Target: a GrpB family protein from Bacilli.

Target sequence: MRNVEVTSYNEAWPAMFEKEADSLRKIFGEVVPAIHHIGSTAVPGLHAKPVIDILPVVTDISVVDTYEEKMAAHGYEAKGENGIAGRRFFQKGGDDRTHHVHVFPKGSSEIVRHLAFRDYLRAHKRAREEYGRLKAELAVRFPEDIDAYIAGKNNVVKEIEKQAMIWYRTKAGRR

Starting binder: QEYTKEELEEMFERLLDMALEMNPSFTEMFREEFREEFKEAIGKNKEYAEEMIDRLIDFLEMFQ

Computed backbone of the complex, before any changes:
Amino acid sequence: MRNVEVTSYNEAWPAMFEKEADSLRKIFGEVVPAIHHIGSTAVPGLHAKPVIDILPVVTDISVVDTYEEKMAAHGYEAKGENGIAGRRFFQKGGDDRTHHVHVFPKGSSEIVRHLAFRDYLRAHKRAREEYGRLKAELAVRFPEDIDAYIAGKNNVVKEIEKQAMIWYRTKAGRR
Amino acid sequence: QEYTKEELEEMFERLLDMALEMNPSFTEMFREEFREEFKEAIGKNKEYAEEMIDRLIDFLEMFQ
């Protein structure tokens, strides 16, 4: 099992995302019209696990399977759907994870969930600081117990997702 | 840290429950498929059972 690792926000994370996104654009080309930085490393000032989460959007998810050799040459291990129908999941770095790639087809509700979560925490300092503090405290308390760490933050994560979706849909209705 | 078979089973069930709460794309049938695969793995290949738990952890952390 993995140890719990949570650090303060690293100002290098946006540049690390952009470097990897450029590599993914070269691999996928026209197949992927958009690539998003998601997760806590995409939120300035938020304590996070130092793993860059990347969300490429594709028009046809089945085409992604034909790129597995190119992804492997760039250090990515293909994990298929990994529990989410219609996703393609890739991980880089093995036991010392550095990047996760979550490919979703255009129109997937998962894209909106990820963007809403990110954008909400970017816009809401109090929620961001409370969530970051909770993660830091849980990581100190459960440094070798990832299960306890996840369980300890589960209710907060669910509440943030709920508020983020409400806020995001209201924002999307504006002119 | 090394886990007993019983500890891995408890972790799996708790993590799977949380995953189902977090993602409405999971169905009860999907849960049963994961459970059956885990039962076979824990009896024959503890390392594979631990990988299945790691996959649930990755799933839950995608909003982290």

Nothing here was measured: all structures and effects on binding are model predictions.

## Variant 1

Under F63→Y, binding to the target was predicted to be better. Near the binder's C-terminus, F63 had rested against the target's R113, H114 and F117. Tyrosine stayed against R113 and H114, traded F117 for I84 and hydrogen-bonded to E110. Adding a polar tip while keeping the ring probably explained the gain. This became the current lead.

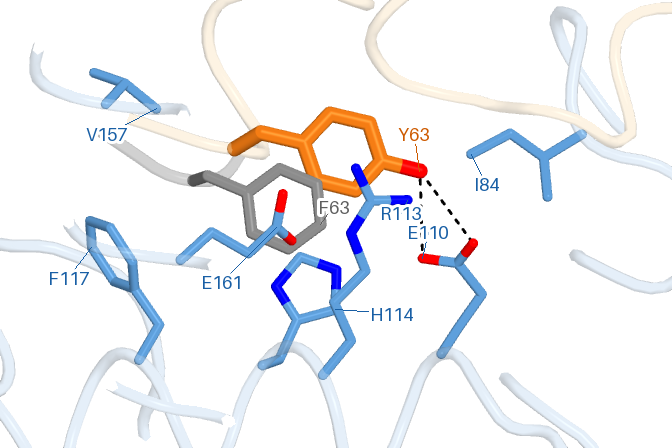
F63→Y near target E110, R113 and H114, with the old side chain gray, the new one orange and target residues blue. Each close-up shows one of several predicted models, with close polar atoms joined by dashes; the text follows the consensus of the predictions, so the two can differ.

## Variant 2

So here's the deal with the N23→D + F26→R + Q64→G variant: it was predicted to bind far better. In helix 2, F26 had touched target G83, whereas arginine formed salt bridges with E110 and E161, despite the positive R113 nearby. D23 gave up a contact with target I84, and G64 kept only the backbone hydrogen bond to S40. Charge pairing was a plausible cause, though no change was isolated. All three were carried forward.

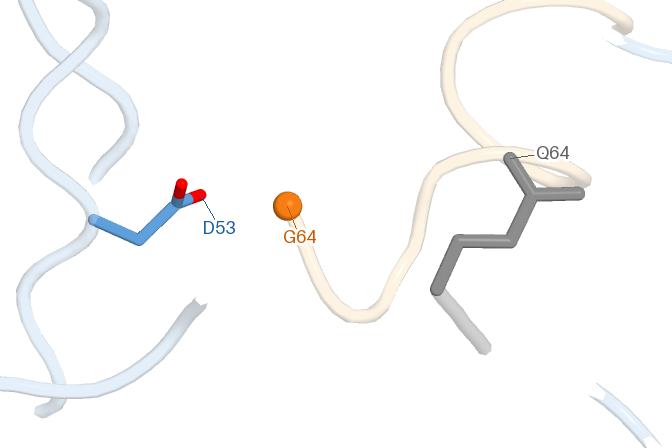
Q64→G near target D53, with the old binder laid onto the new pose.

## Variant 3

Under L20→E + M29→Q, the modelled interface became weaker. Neither residue at binder position 20 steadily touched the target. M29 had lain against the target's N82–G83 loop, and the more polar glutamine lost that contact, which may have contributed.

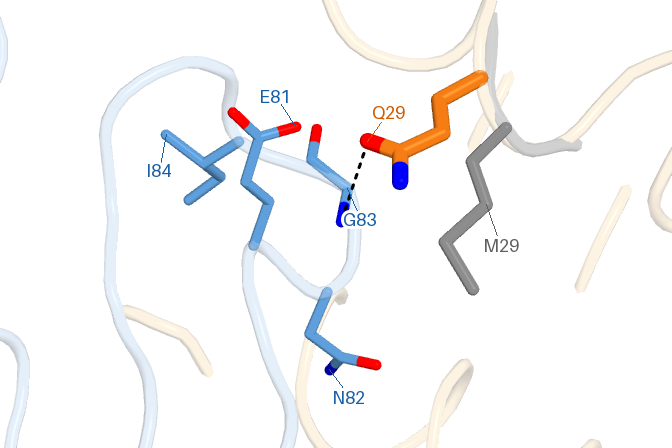
M29→Q beside target N82 and G83.

## Variant 4

Under M11→R + L60→Q, predicted binding was far worse. In helix 1, R11 gained a salt bridge to target D147 but lost methionine's contact with target M1. In helix 4, Q60 still met target I150, putting a polar amide against a greasy side chain. Poorer hydrophobic packing may have outweighed the new charge pair.

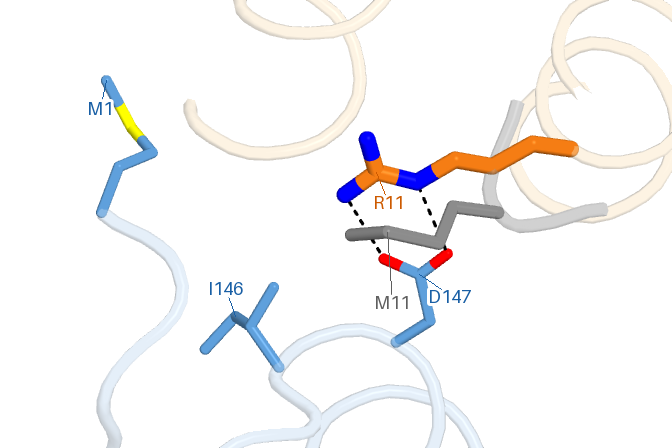
M11→R near target M1 and D147.

## Variant 5

The deal with the M11→N + Y63→D variant was that its computed binding was far worse. N11 hydrogen-bonded to target D147 but let go of target M1. D63 left the target's R113, H114 and E161, forming hydrogen bonds with S40 and Y131 and salt bridges with K135 and K153. Such polar contacts must compete with water, and apparently could not replace the lost packing.

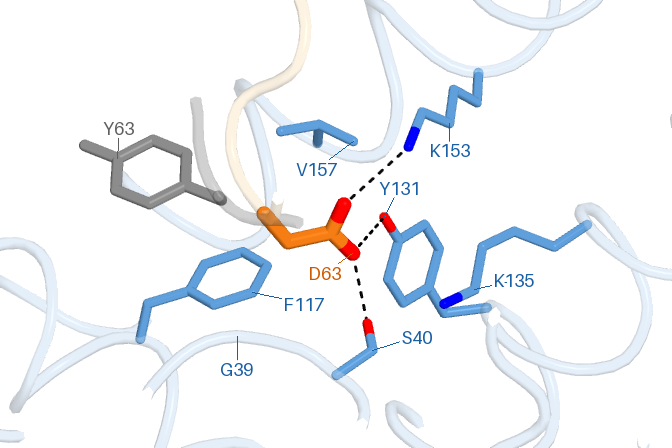
Y63→D among target S40, Y131, K135 and K153.

## Variant 6

Under R26→P + I53→V + L60→Q, the interface was predicted to become far weaker. The model could not place this binder reliably, so its contacts were unknown. Proline removed the charge that paired with target E110 and E161 and could distort helix 2. The other changes altered side chains that had touched target M1 and I150.

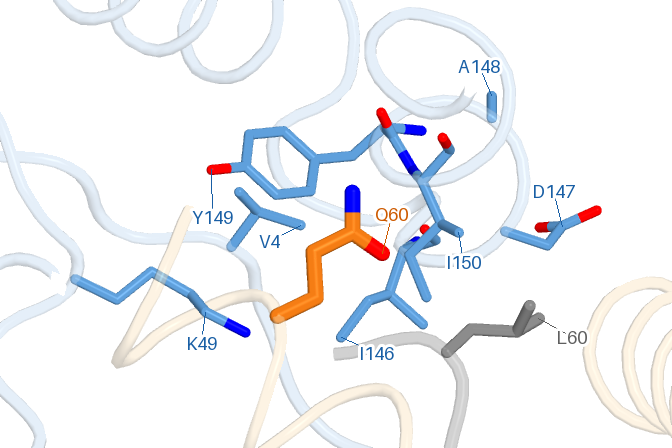
L60→Q near target I150, with the variant laid onto the earlier design's pose.

## Variant 7

Under R26→H + E61→L, binding was expected to be worse. H26 hydrogen-bonded to target E110 and R113 but lacked arginine's salt bridges. L61 nestled against target I146, Y149 and I150, giving up glutamate's salt bridges to K49 and K153. Either loss of charge pairing could have been responsible.

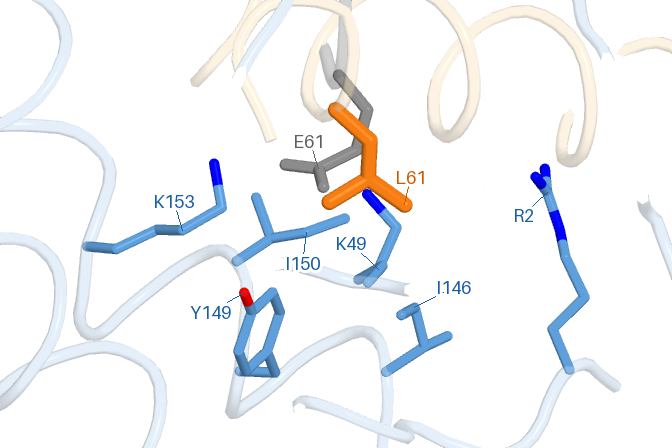
E61→L near target K49, Y149, I150 and K153.

## Variant 8

Here's the deal with the R14→E + M29→G + R55→L + Y63→V variant: its modelled binding was far worse. E14 turned a salt bridge with target D147 into a meeting of like charges. G29 lost the target's N82–G83 loop, and L55 lost hydrogen bonds to K79 and N82. V63 reached only target V157, vacating the ring's site. The blame could not be divided.

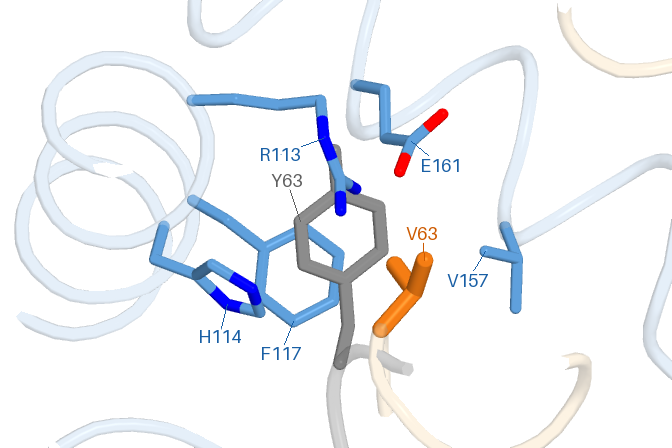
Y63→V near target H114, F117, V157 and E161.

## Variant 9

Under R14→V + L15→Y + M29→Y, the computed interface became far weaker. V14 could not pair with target D147 as arginine had. Y15 added contact with target I150, while Y29 kept G83 but lost N82. The missing salt bridge was one suspect, though the bulky rings might also have fitted poorly.

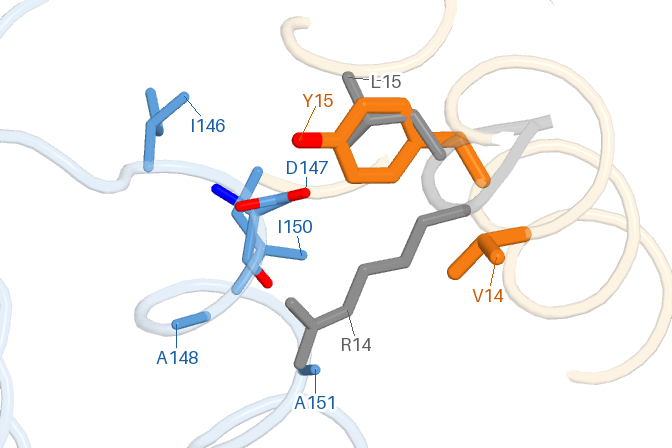
L15→Y and R14→V near target D147 and I150.

## Variant 10

Under R26→Y + Y63→F + G64→Q, binding was predicted to be worse. Y26 offered hydrogen bonds to target E110 and R113 in place of salt bridges. F63 kept the ring's packing but lost the hydrogen bond that tyrosine was by then making to target E161. Q64 added bonds to target H100, Y131 and K135, apparently too little compensation.

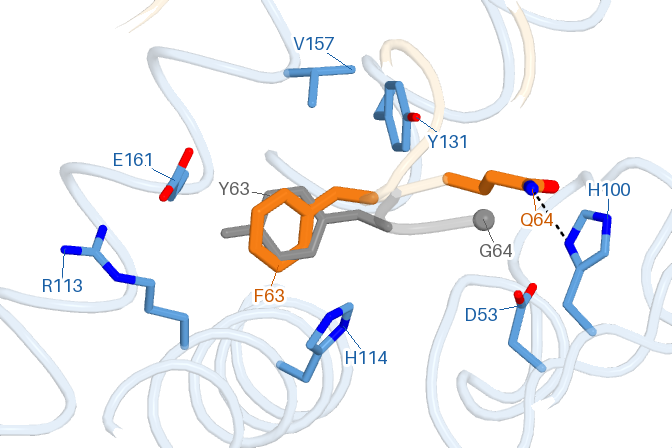
Y63→F and G64→Q near target H100, H114, Y131 and E161.

## Variant 11

So here's the deal with the L15→M variant: it was predicted to bind about the same. Both side chains leaned from helix 1 onto target D147, so these similarly sized hydrophobic residues seemed interchangeable. The current lead kept leucine.

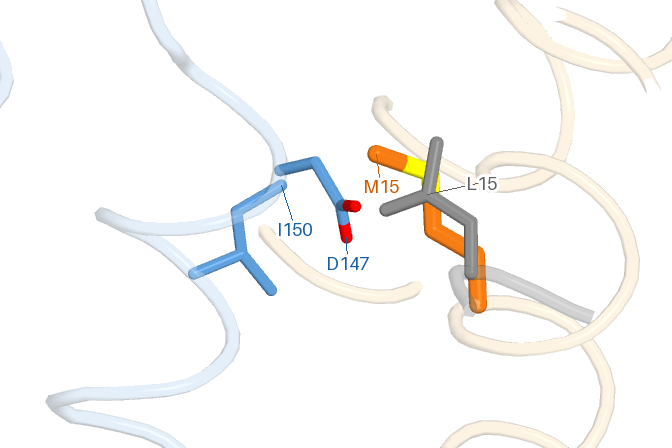
L15→M beside target D147 and I150.

## Variant 12

Under M18→Y + R55→H + Y63→K + G64→Y, the interface was expected to become far weaker. No dependable binding arrangement emerged, leaving the cause uncertain. Y18 put a large ring where methionine had met target I150, A151 and N154. K63 replaced the ring beside target R113 with a positive charge, possibly inviting repulsion.

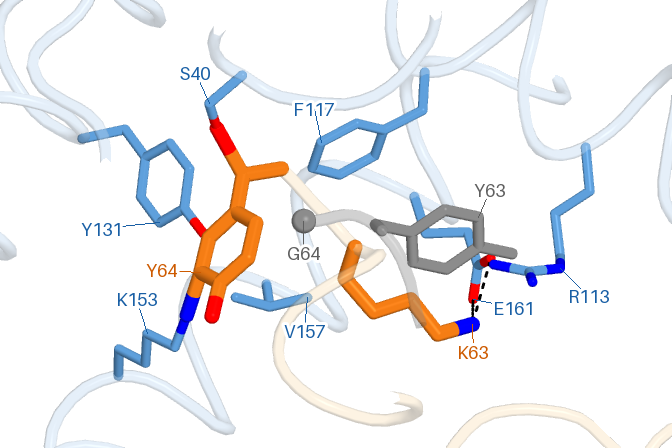
Y63→K and G64→Y near target S40, R113 and F117.

## Variant 13

Under L60→R, modelled binding was far worse. Arginine still touched target I150, reached V157 and hydrogen-bonded to N154, but binder D54 lost its salt bridges to target R2 and R97. This single change suggested that position 60 needed a compact hydrophobic residue, consistent with both variants containing glutamine there.

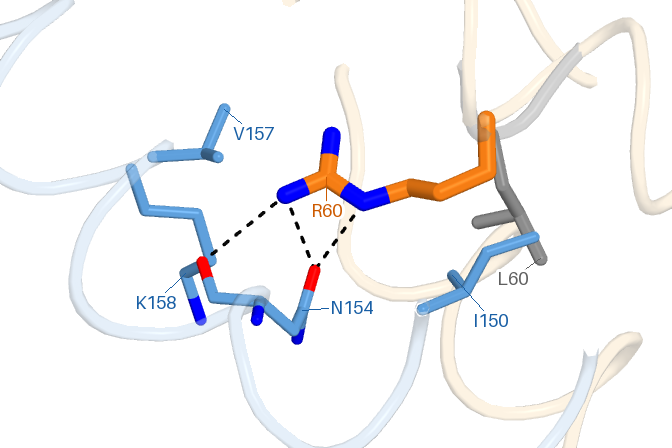
L60→R near target I150, N154 and V157.

## Variant 14

The deal with the M18→L + M22→R variant was that it was predicted to bind better. L18 preserved methionine's contacts with target I150, A151 and N154. In the loop after helix 1, M22 had only grazed target K158, whereas arginine lay against it and hydrogen-bonded to N154. That bond may have helped, as might leucine's lower flexibility. Both changes joined the current lead.

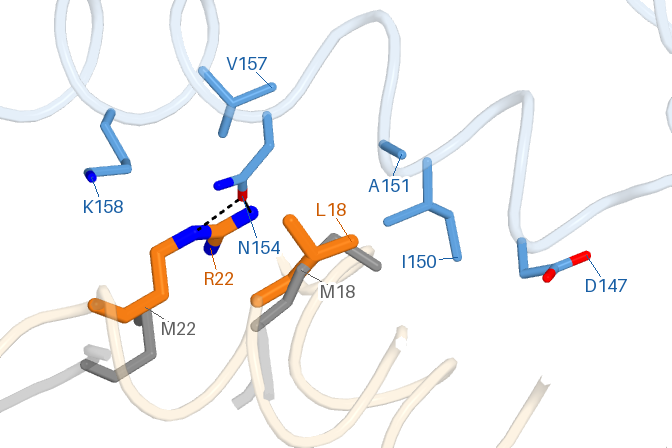
M18→L and M22→R near target I150, A151, N154 and K158.

## Variant 15

Under Q1→N + Y3→K + R55→V + M62→I, the predicted interface became stronger. Binder position 1 stayed clear of the target, and K3 only brushed target M1, where tyrosine had rested. V55 kept the contact with target N82, and I62 those with I84 and H114. These contacts did not explain the gain. All four changes were carried forward.

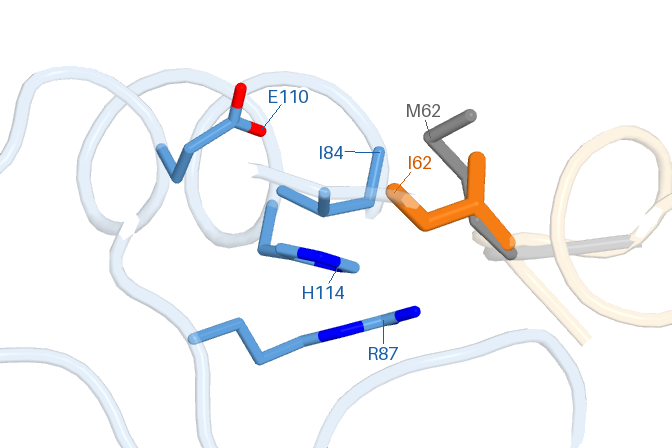
M62→I near target I84 and H114.

## Variant 16

Under K3→L + R14→Q + E21→D + G64→P, computed binding was worse. L3 made no lasting contact, D21 retained glutamate's links to target N154 and K158, and P64 still bonded to target S40. The clearest loss was Q14's inability to form arginine's salt bridge with target D147, a plausible but unisolated cause.

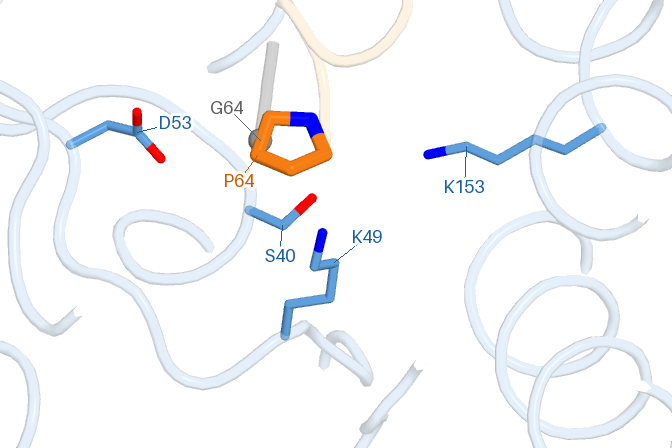
G64→P near target S40 and K153.

## Variant 17

Here's the deal with the E47→K variant: it was expected to bind about the same. Neither side chain at this helix 4 position steadily contacted the target, which probably explained why reversing the charge mattered so little. The current lead kept glutamate.

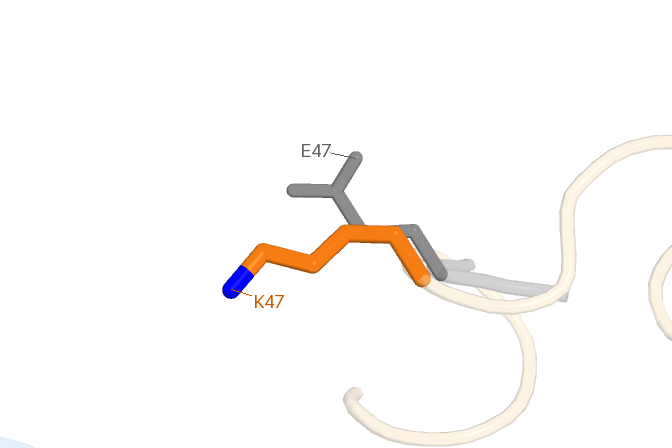
E47→K, with no target residue close enough to draw.

## What the target wants from a binder

The best design was variant 15, predicted to bind far better than the start, with a confidently modelled interface.

Final binder: NEKTKEELEEMFERLLDLALERDPSRTEMFREEFREEFKEAIGKNKEYAEEMIDVLIDFLEIYG

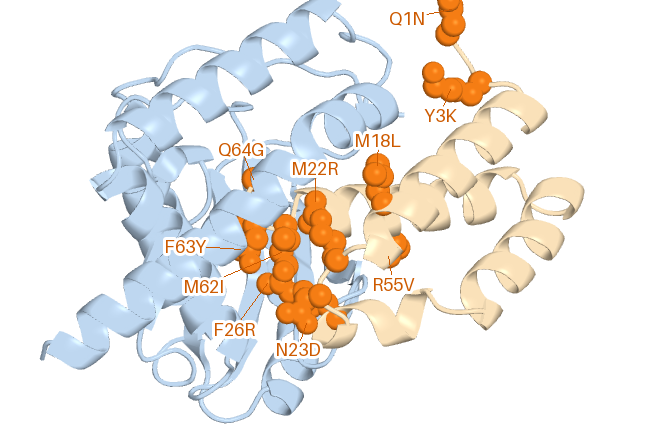
The final complex, with the target pale blue, the binder pale orange and side chains differing from the start as orange spheres.

The predictions favored hydrophobic packing surrounded by matched charges. Binder L15, L18, I57 and L60 covered the target's surface around I150 and A151, M11 met target M1, and F59 and I62 met target I84. Position 63 did best with tyrosine, its ring against target H114 and F117 and its hydroxyl bonded to E161.

Around that packing, the models favored arginine at binder position 14 for target D147, and at 26 for E110 and E161. R22 reached target N154. Acidic binder residues answered the target's positive charges: E21 paired with K158, D23 with R113, D54 with R2, D58 with R2 and R97, and E61 with K49 and K153. Most of these preferences rested on combined changes or modelled contacts alone.

The clearest thing to avoid was arginine at binder position 60. Predicted binding also fell in every variant that put glutamine there, removed the ring at 63, or replaced M11, R14, R26 or M29. Extra polar contacts did not reliably make up for lost packing.